The binder covered a mostly helical face of a Pneumocystis 5'-deoxynucleotidase, where exposed hydrophobic side chains lay among charged ones, along with a neighbouring loop. All structures and effects described here are model predictions, and none has been checked by experiment.

Target sequence (possibly one domain of the enzyme): MYRMSIISMLCTEPSINRDKCIKMALIHDMAECIVGDITPFDKISPEEKHQRELEAMITLTSKILPKTRSQAAKEMIDLFLEYEEGKTPEALFVKDIDKFELLVQMVEYEKRTRKNLQQFLCVIPKIRNSLILEWVNDVLKEREEFWASINQ

Starting sequence of the 77-residue helical binder: GRRRRLRRLARLFRPVVEDFSDDARAIFELFAENVGDEDFTLADARMFFRGMEDMLDDEDDRLILRVMMREFLEALQ

Predicted structure:
């Protein structure tokens, strides 16, 4: 749940606001939990889908911060919307971290189950950040060593 | 059993995913193969659905995927 935020702490790029990335990753993870509790049904157009996700964030902030509808709730909603829009350097960085974290989890699954999930590597071309691609290369080396040790 | 129930649910959703990208469908098939395993967890299911979502550009397809995820997470509990 919070692993993307921890990984965001490793950002060393001076042009990227690390604290903002940490907050954004936390908000993204929390919004996913809420959507699991709120069931969208057959009335959902694309515009209504976005509105439902925004409403889920508003509901979350109201339940967690009942006396604060003001600055804290606004910041959480703004970070959620910024991530969804995916245009700022911070949002793009966190979206790449999401894909990296998925690959880490995939390798953990392969190690636990010994089932090959090579199809998940299709996310790699969607990763843009060069620092994160260095991290991906390290994970891929770990994966190669694991499969080599099993296939002996 | 749970394995049969989960595999039946995967079969019910297969026509729904036919319009997904090739990569998303490939990940769905891996999910369908694994979802019935005795040690398959909610976290595992979320991993597969995140993989599919990353391969979808259409917002309607992503909404369909989120509905699918909810149904499987409920069935796994």
């Amino acid at each position: 749940m919070y692993r993307m935020s921890i990984i965001s702490m490793l950002c060393t790029e001076p042009s990227i606001n690390r604290d903002k990335c940490i907050k954004m990753a936390l908000i993204h993870d929390m919004a996913e939990c809420i959507v699991g509790d709120i069931t969208p049904f057959d009335k959902i157009s694309p515009e209504e889908k976005h509105q439902r996700e925004l409403e889920a964030m508003i509901t979350l902030t109201s339940k967690i911060l009942p006396k604060t509808r003001s600055q804290a709730a606004k910041e959480m909603i703004d970070l959620f919307l910024e991530y969804e829009e995916g245009k700022t350097p911070e949002a793009l960085f966190v979206k790449d971290i999401d894909k990296f974290e998925l690959l880490v989890q995939m390798v953990e699954y392969e190690k636990r189950t010994r089932k090959n999930l090579q199809q998940f590597l299709c996310v790699i071309p969607k990763i843009r950040n060069s620092l994160i691609l260095e991290w991906v290369n390290d994970v891929l080396k770990e994966r190669e060593e694991f499969w080599a040790s099993i296939n002996q | 059993g749970r394995r049969r129930r989960l595999r039946r649910l995967a079969r019910l959703f297969r026509p729904v995913v036919e319009d997904f990208s090739d990569d998303a469908r490939a990940i769905f098939e891996l999910f369908a193969e694994n979802v019935g395993d005795e040690d398959f967890t909610l976290a595992d299911a979320r991993m597969f659905f995140r993989g599919m979502e990353d391969m979808l550009d259409d917002e309607d397809d992503r909404l369909i995927l989120r509905v699918m995820m909810r149904e499987f997470l409920e069935a796994l509990q």

Each mutant was built on and compared with the working design, meaning the best sequence up to that point. Replacements always refer to the binder.

The sequence containing M47H and F48A was predicted to bind far more loosely than the start. From helix 3, M47 had rested against target Q105, M106, Y109 and F120, and F48 against Y109, L117 and F120. The mutant had no reliable placement. A polar histidine and a tiny alanine probably covered this greasy patch poorly, though their effects could not be separated.

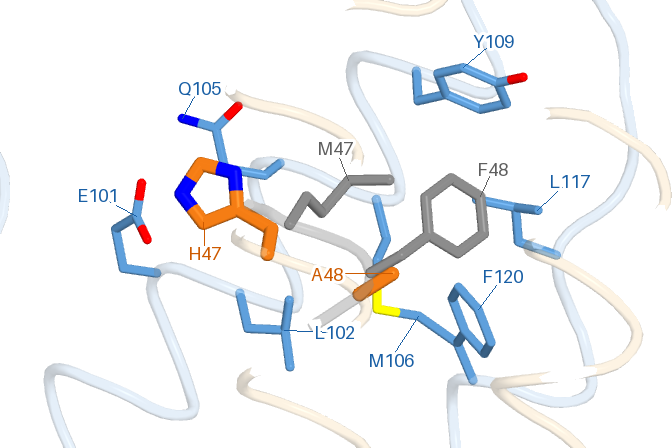
M47H and F48A by target M106, Y109, L117 and F120, with old side chains gray, new ones orange and target residues blue. Only one of the repeated predictions is pictured each time, with dashes for its possible hydrogen bonds; the text follows the consensus of the predictions, so the two can differ.

Predicted binding strength for the N34A, A43E, D44E and F48M mutant was far lower than for the working design. N34 had hydrogen-bonded to target Y109 and K115, D44 had touched Y109 and paired with R112, and A43 had only grazed Q105. With F48 also changed, three neighbours of target Y109 were altered at once, and again no trustworthy complex emerged.

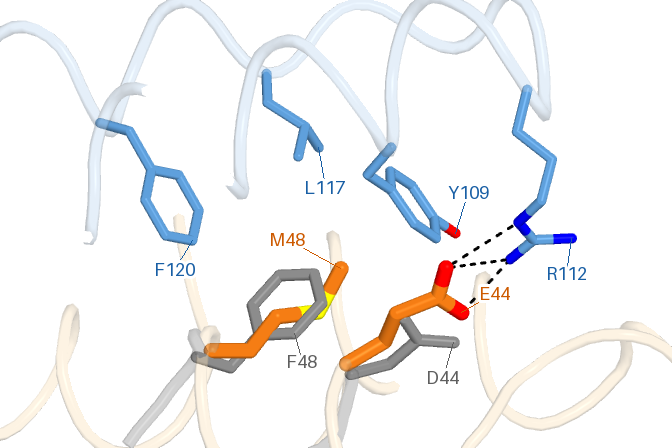
F48M and D44E with target Y109, R112, L117 and F120.

The modelled interface with D54H and V67G was likely better, and this became the working design. D54, in helix 3, had held its negative charge close to target D98. Histidine packed against D98 while keeping the contacts with K99 and V123, so relief of that repulsion was a plausible cause. G67, in helix 4, only brushed target F41 and D42, and its share was unknown.

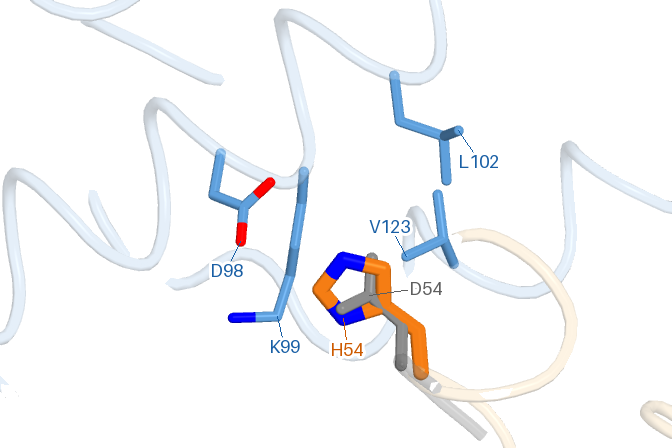
D54H with target D98, K99, L102 and V123.

The sequence carrying L63V and R70N was predicted to bind with about the same tightness, so it was not kept. In helix 4, valine held on to target I44 and P46 and traded S45 for K49. R70 had hardly reached target F41 and D42, whereas N70 hydrogen-bonded to the backbone of G36. The rearranged contacts brought no evident net benefit.

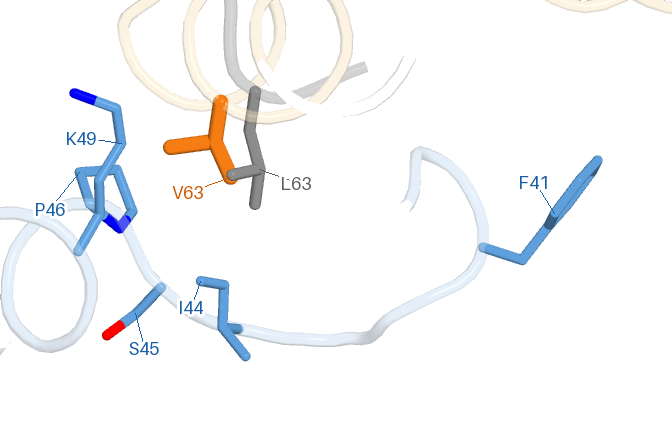
L63V with target I44, S45, P46 and K49.

Computed binding strength for the H54N and D60G mutant was roughly level with the working design, which stayed. Asparagine retained only target V123 of the histidine's three partners, and position 60 swapped a glancing contact with P46 for one with K49. This suggested that losing the negative charge at 54 had mattered more than gaining a ring.

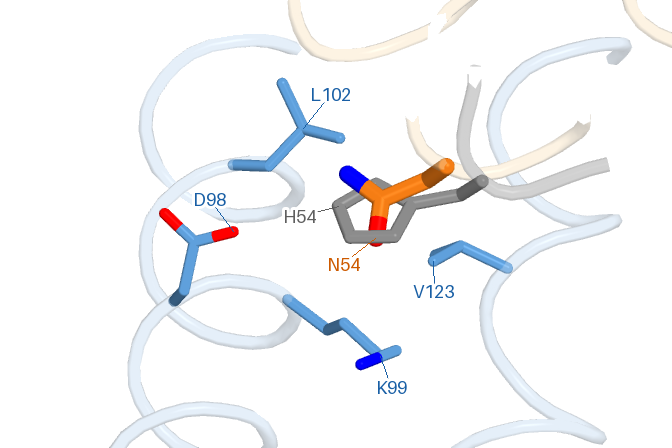
H54N with target D98, K99 and V123.

The predicted interface with A26Q, F40Y, F48H and R50N was likely worse. R50 had formed salt bridges with target D98 and E101, hydrogen-bonded to Q105 and the D98 backbone, and leaned on L102. The short, neutral asparagine gave up nearly all of that, while H48 lost target L117. Either loss could have hurt. Position 26 still met target Q119, and position 40 still skimmed Y109.

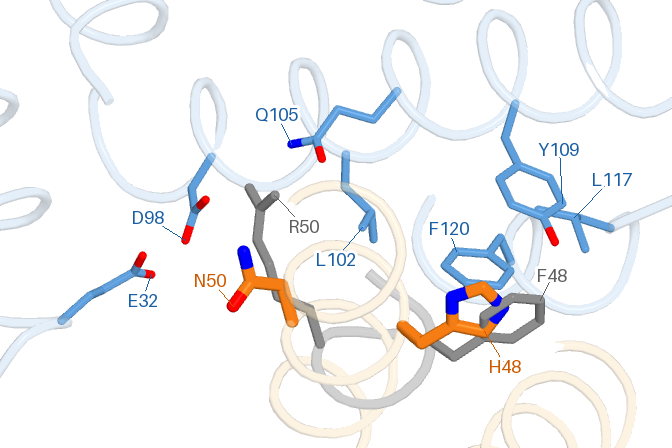
R50N and F48H with target D98, L102, Y109, L117 and F120.

The sequence containing N34A and R66S was expected to bind about as tightly as the working design and was set aside. Alanine removed the hydrogen bonds from helix 2 to target Y109 and K115, which therefore looked dispensable here. Serine gave up packing on target F41 and a salt bridge to target E53, but also removed a positive charge beside K49, so the effects may have cancelled.

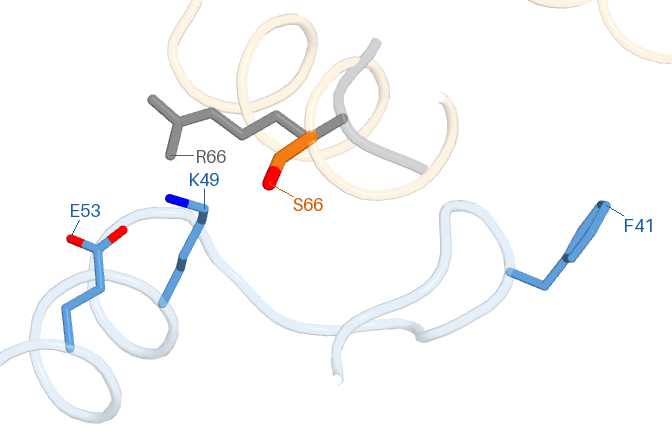
R66S with target F41, K49 and E53.

Modelled binding strength for the A26G and R66Q mutant was also level, leaving the working design in place. Glutamine still lay against target K49, with neither the repulsion nor the salt bridge to target E53. Glycine weakened the contact with target Q119. Neither original side chain appeared essential.

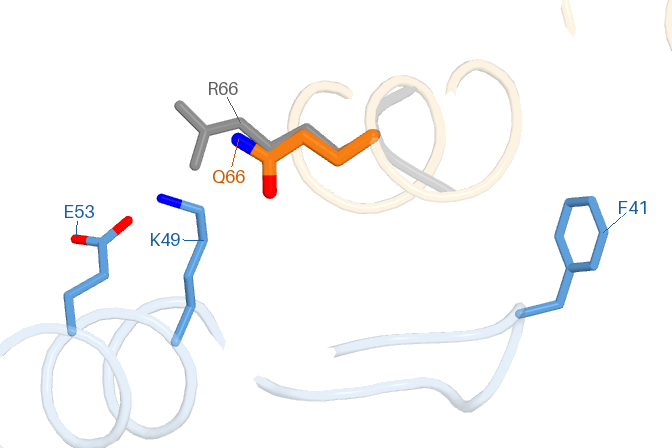
R66Q with target F41, K49 and E53.

The computed interface with L30I and F48D was likely worse. Isoleucine kept target L117 and Q119 and added F120, but D48 lost Y109 and L117 and scarcely reached F120. The aspartate was the likelier culprit, since a short, charged side chain is a poor substitute for a ring among hydrophobic neighbours.

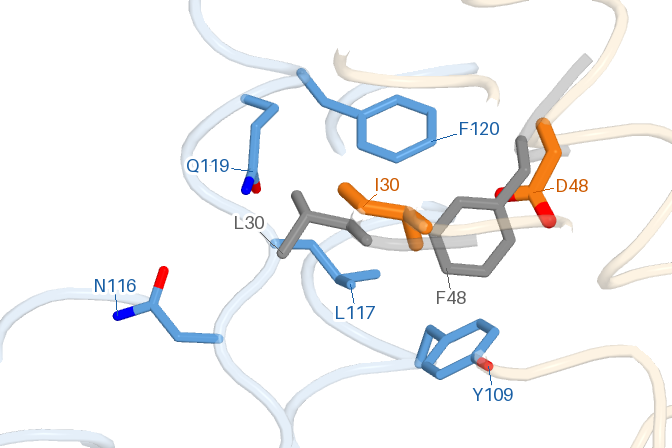
L30I and F48D with target Y109, L117, Q119 and F120.

The sequence with A26K and H54Y was predicted to bind with essentially unchanged tightness and was not adopted. Tyrosine kept the histidine's partners, hydrogen-bonded to target D98 and reached L102, while lysine met Q119 as alanine had. More contacts at 54 did not translate into a better design.

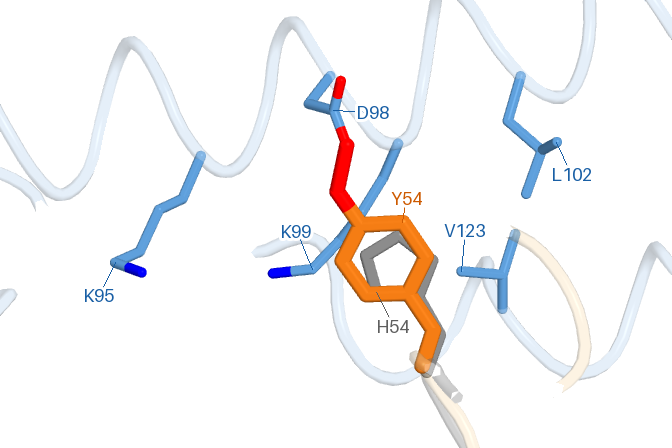
H54Y with target D98, K99, L102 and V123.

Predicted binding strength for the A26T, M47T, M55L and D60I mutant was far lower. The shorter threonine at 47 lost target M106 and Y109, L55 lost K126, and binder L30 slipped off L117. T26 stayed on target Q119, and I60 settled on P46. Thinner coverage of the hydrophobic patch was a reasonable explanation, although no replacement was isolated.

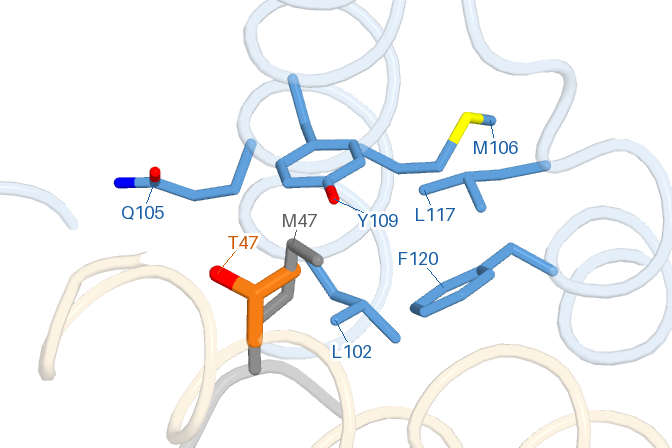
M47T with target Q105, M106, Y109 and F120.

The modelled interface with A26W, E33L, F48M and H54I was likely far worse. M48 reached the same three target residues as phenylalanine, W26 stayed on Q119, and L33 made no lasting contact. I54 exchanged target D98 for K126, and binder R50 lost its hydrogen bond to Q105. These modest shifts did not explain so large a drop, though a flexible methionine may fill the site less well than a ring.

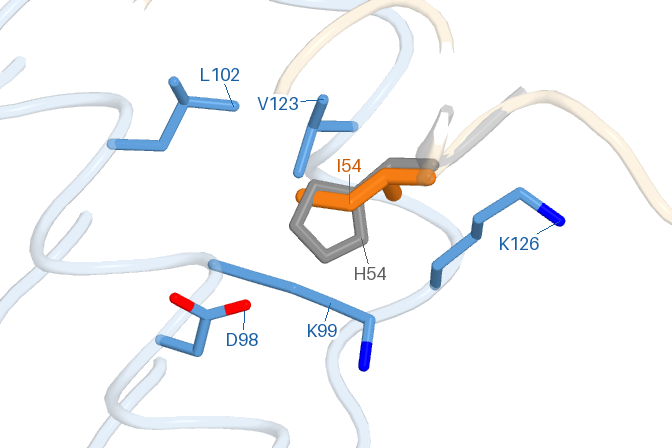
H54I with target D98, K99, V123 and K126.

The sequence containing D57E, L63V, R70N and E74R was predicted to bind more tightly and became the working design. E74 had made no stable contact, but R74 hydrogen-bonded to the backbone of target G36. N70 bonded to the I38 backbone, V63 again traded S45 for K49, and binder F13 and M68 came to rest on target P40. Since L63V and R70N alone had made no difference, the gain apparently needed E74R, D57E or both. The loop residue E57 had no steady partner, which pointed tentatively to the arginine.

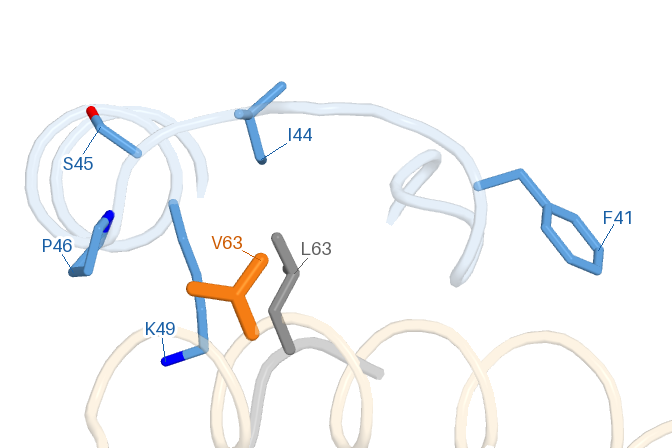
L63V with target I44, S45, P46 and K49.

Computed binding strength for the D39P, R46K, M55D and L73I mutant was lower than for the new working design. Proline removed a salt bridge to target R112, K46 let go of E32 and C33, and I73 left V35. D55 paired with target K126 but abandoned the packing on C122 and V123. The backbone bonds made by binder N70 and R74 also vanished, so one new ion pair probably could not offset so many losses.

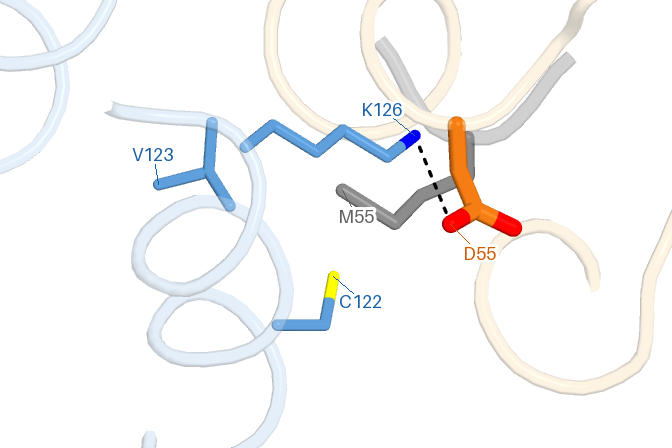
M55D with target C122, V123 and K126.

The predicted interface with A43V and F48W was likely equal to that of the working design, which was retained. Tryptophan covered target Y109, L117 and F120 as phenylalanine had, and V43 remained at the fringe of Q105. The site seemed to accept a larger hydrophobic ring without rewarding it.

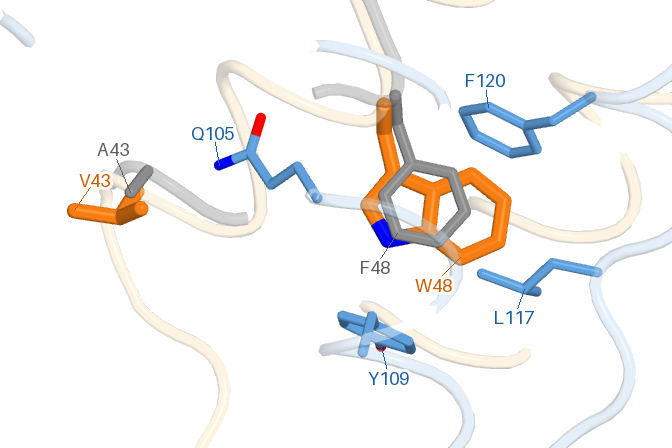
F48W and A43V with target Q105, Y109, L117 and F120.

The sequence carrying I27E and L73F was expected to bind far more loosely. E27 still touched target Q119 and F120 and even hydrogen-bonded to Q119, but its helix 2 neighbours D23, A26 and L30 lost their contacts with C122, Q119 and L117, respectively. A carboxylate against target F120 may have displaced that helix. F73 also lost target V35, so the blame could be shared.

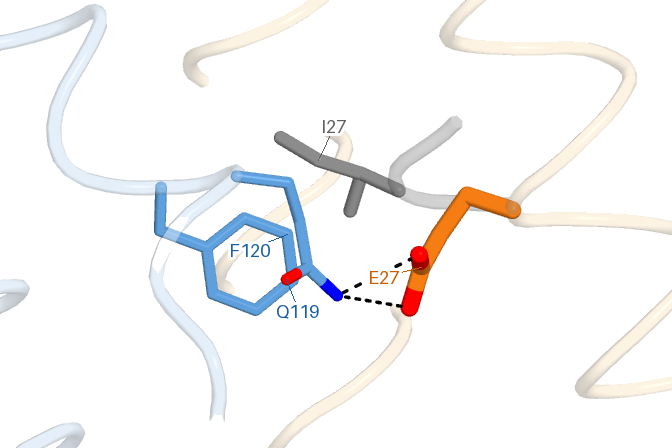
I27E with target Q119 and F120.

Modelled binding strength for the L30A and M69R mutant was higher, and both replacements were kept. M69, in helix 4, had no steady partner, whereas arginine formed a salt bridge with target E32 and hydrogen-bonded to its backbone. A30 only skimmed target L117 and Q119. Elsewhere, binder M47 reached L102, E57 paired with K126 and N70 settled on V35. The arginine offered the clearest explanation, but it was never tried alone.

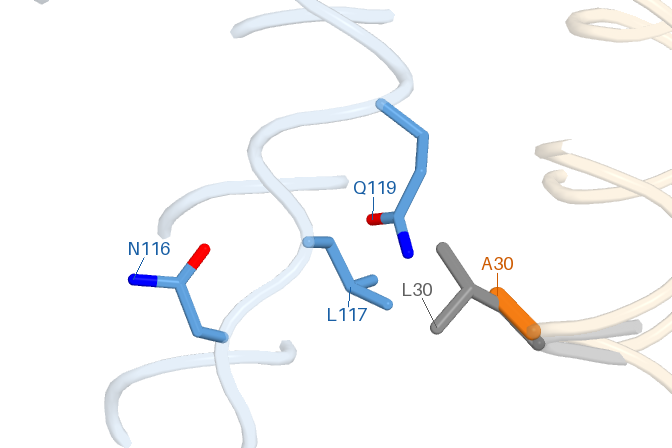
L30A with target N116, L117 and Q119.

That design was the best overall, with a confidently modelled interface and predicted binding far better than the start. It carried L30A, D54H, D57E, L63V, V67G, M69R, R70N and E74R.

Final sequence: GRRRRLRRLARLFRPVVEDFSDDARAIFEAFAENVGDEDFTLADARMFFRGMEHMLEDEDDRVILRGMRNEFLRALQ

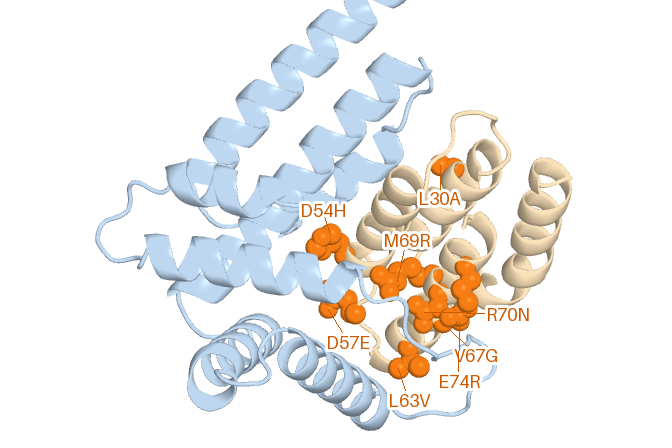
The final complex, with the target pale blue, the binder pale orange and side chains that differ from the start as orange spheres.

The predictions favored hydrophobic coverage of target M106, Y109, L117 and F120, using methionine at binder position 47, phenylalanine or tryptophan at 48 and isoleucine at 27, with M55 on target C122 and V123. Around that core they favored complementary charges: R50 against target D98 and E101, R69 against E32, and acids at 39 and 44 against R112. Position 54, beside target D98, did well with histidine, asparagine or tyrosine. Hydrogen-bond donors at 46, 70 and 74 suited the exposed target backbone from E32 to I38, while 26, 34 and 66 tolerated small side chains.

The predictions argued against an acid at 27, 48, 54 or 55, against small or polar residues at 47 and 48, and against giving up R50. Because every mutant combined several replacements, these preferences for individual positions remained inferences.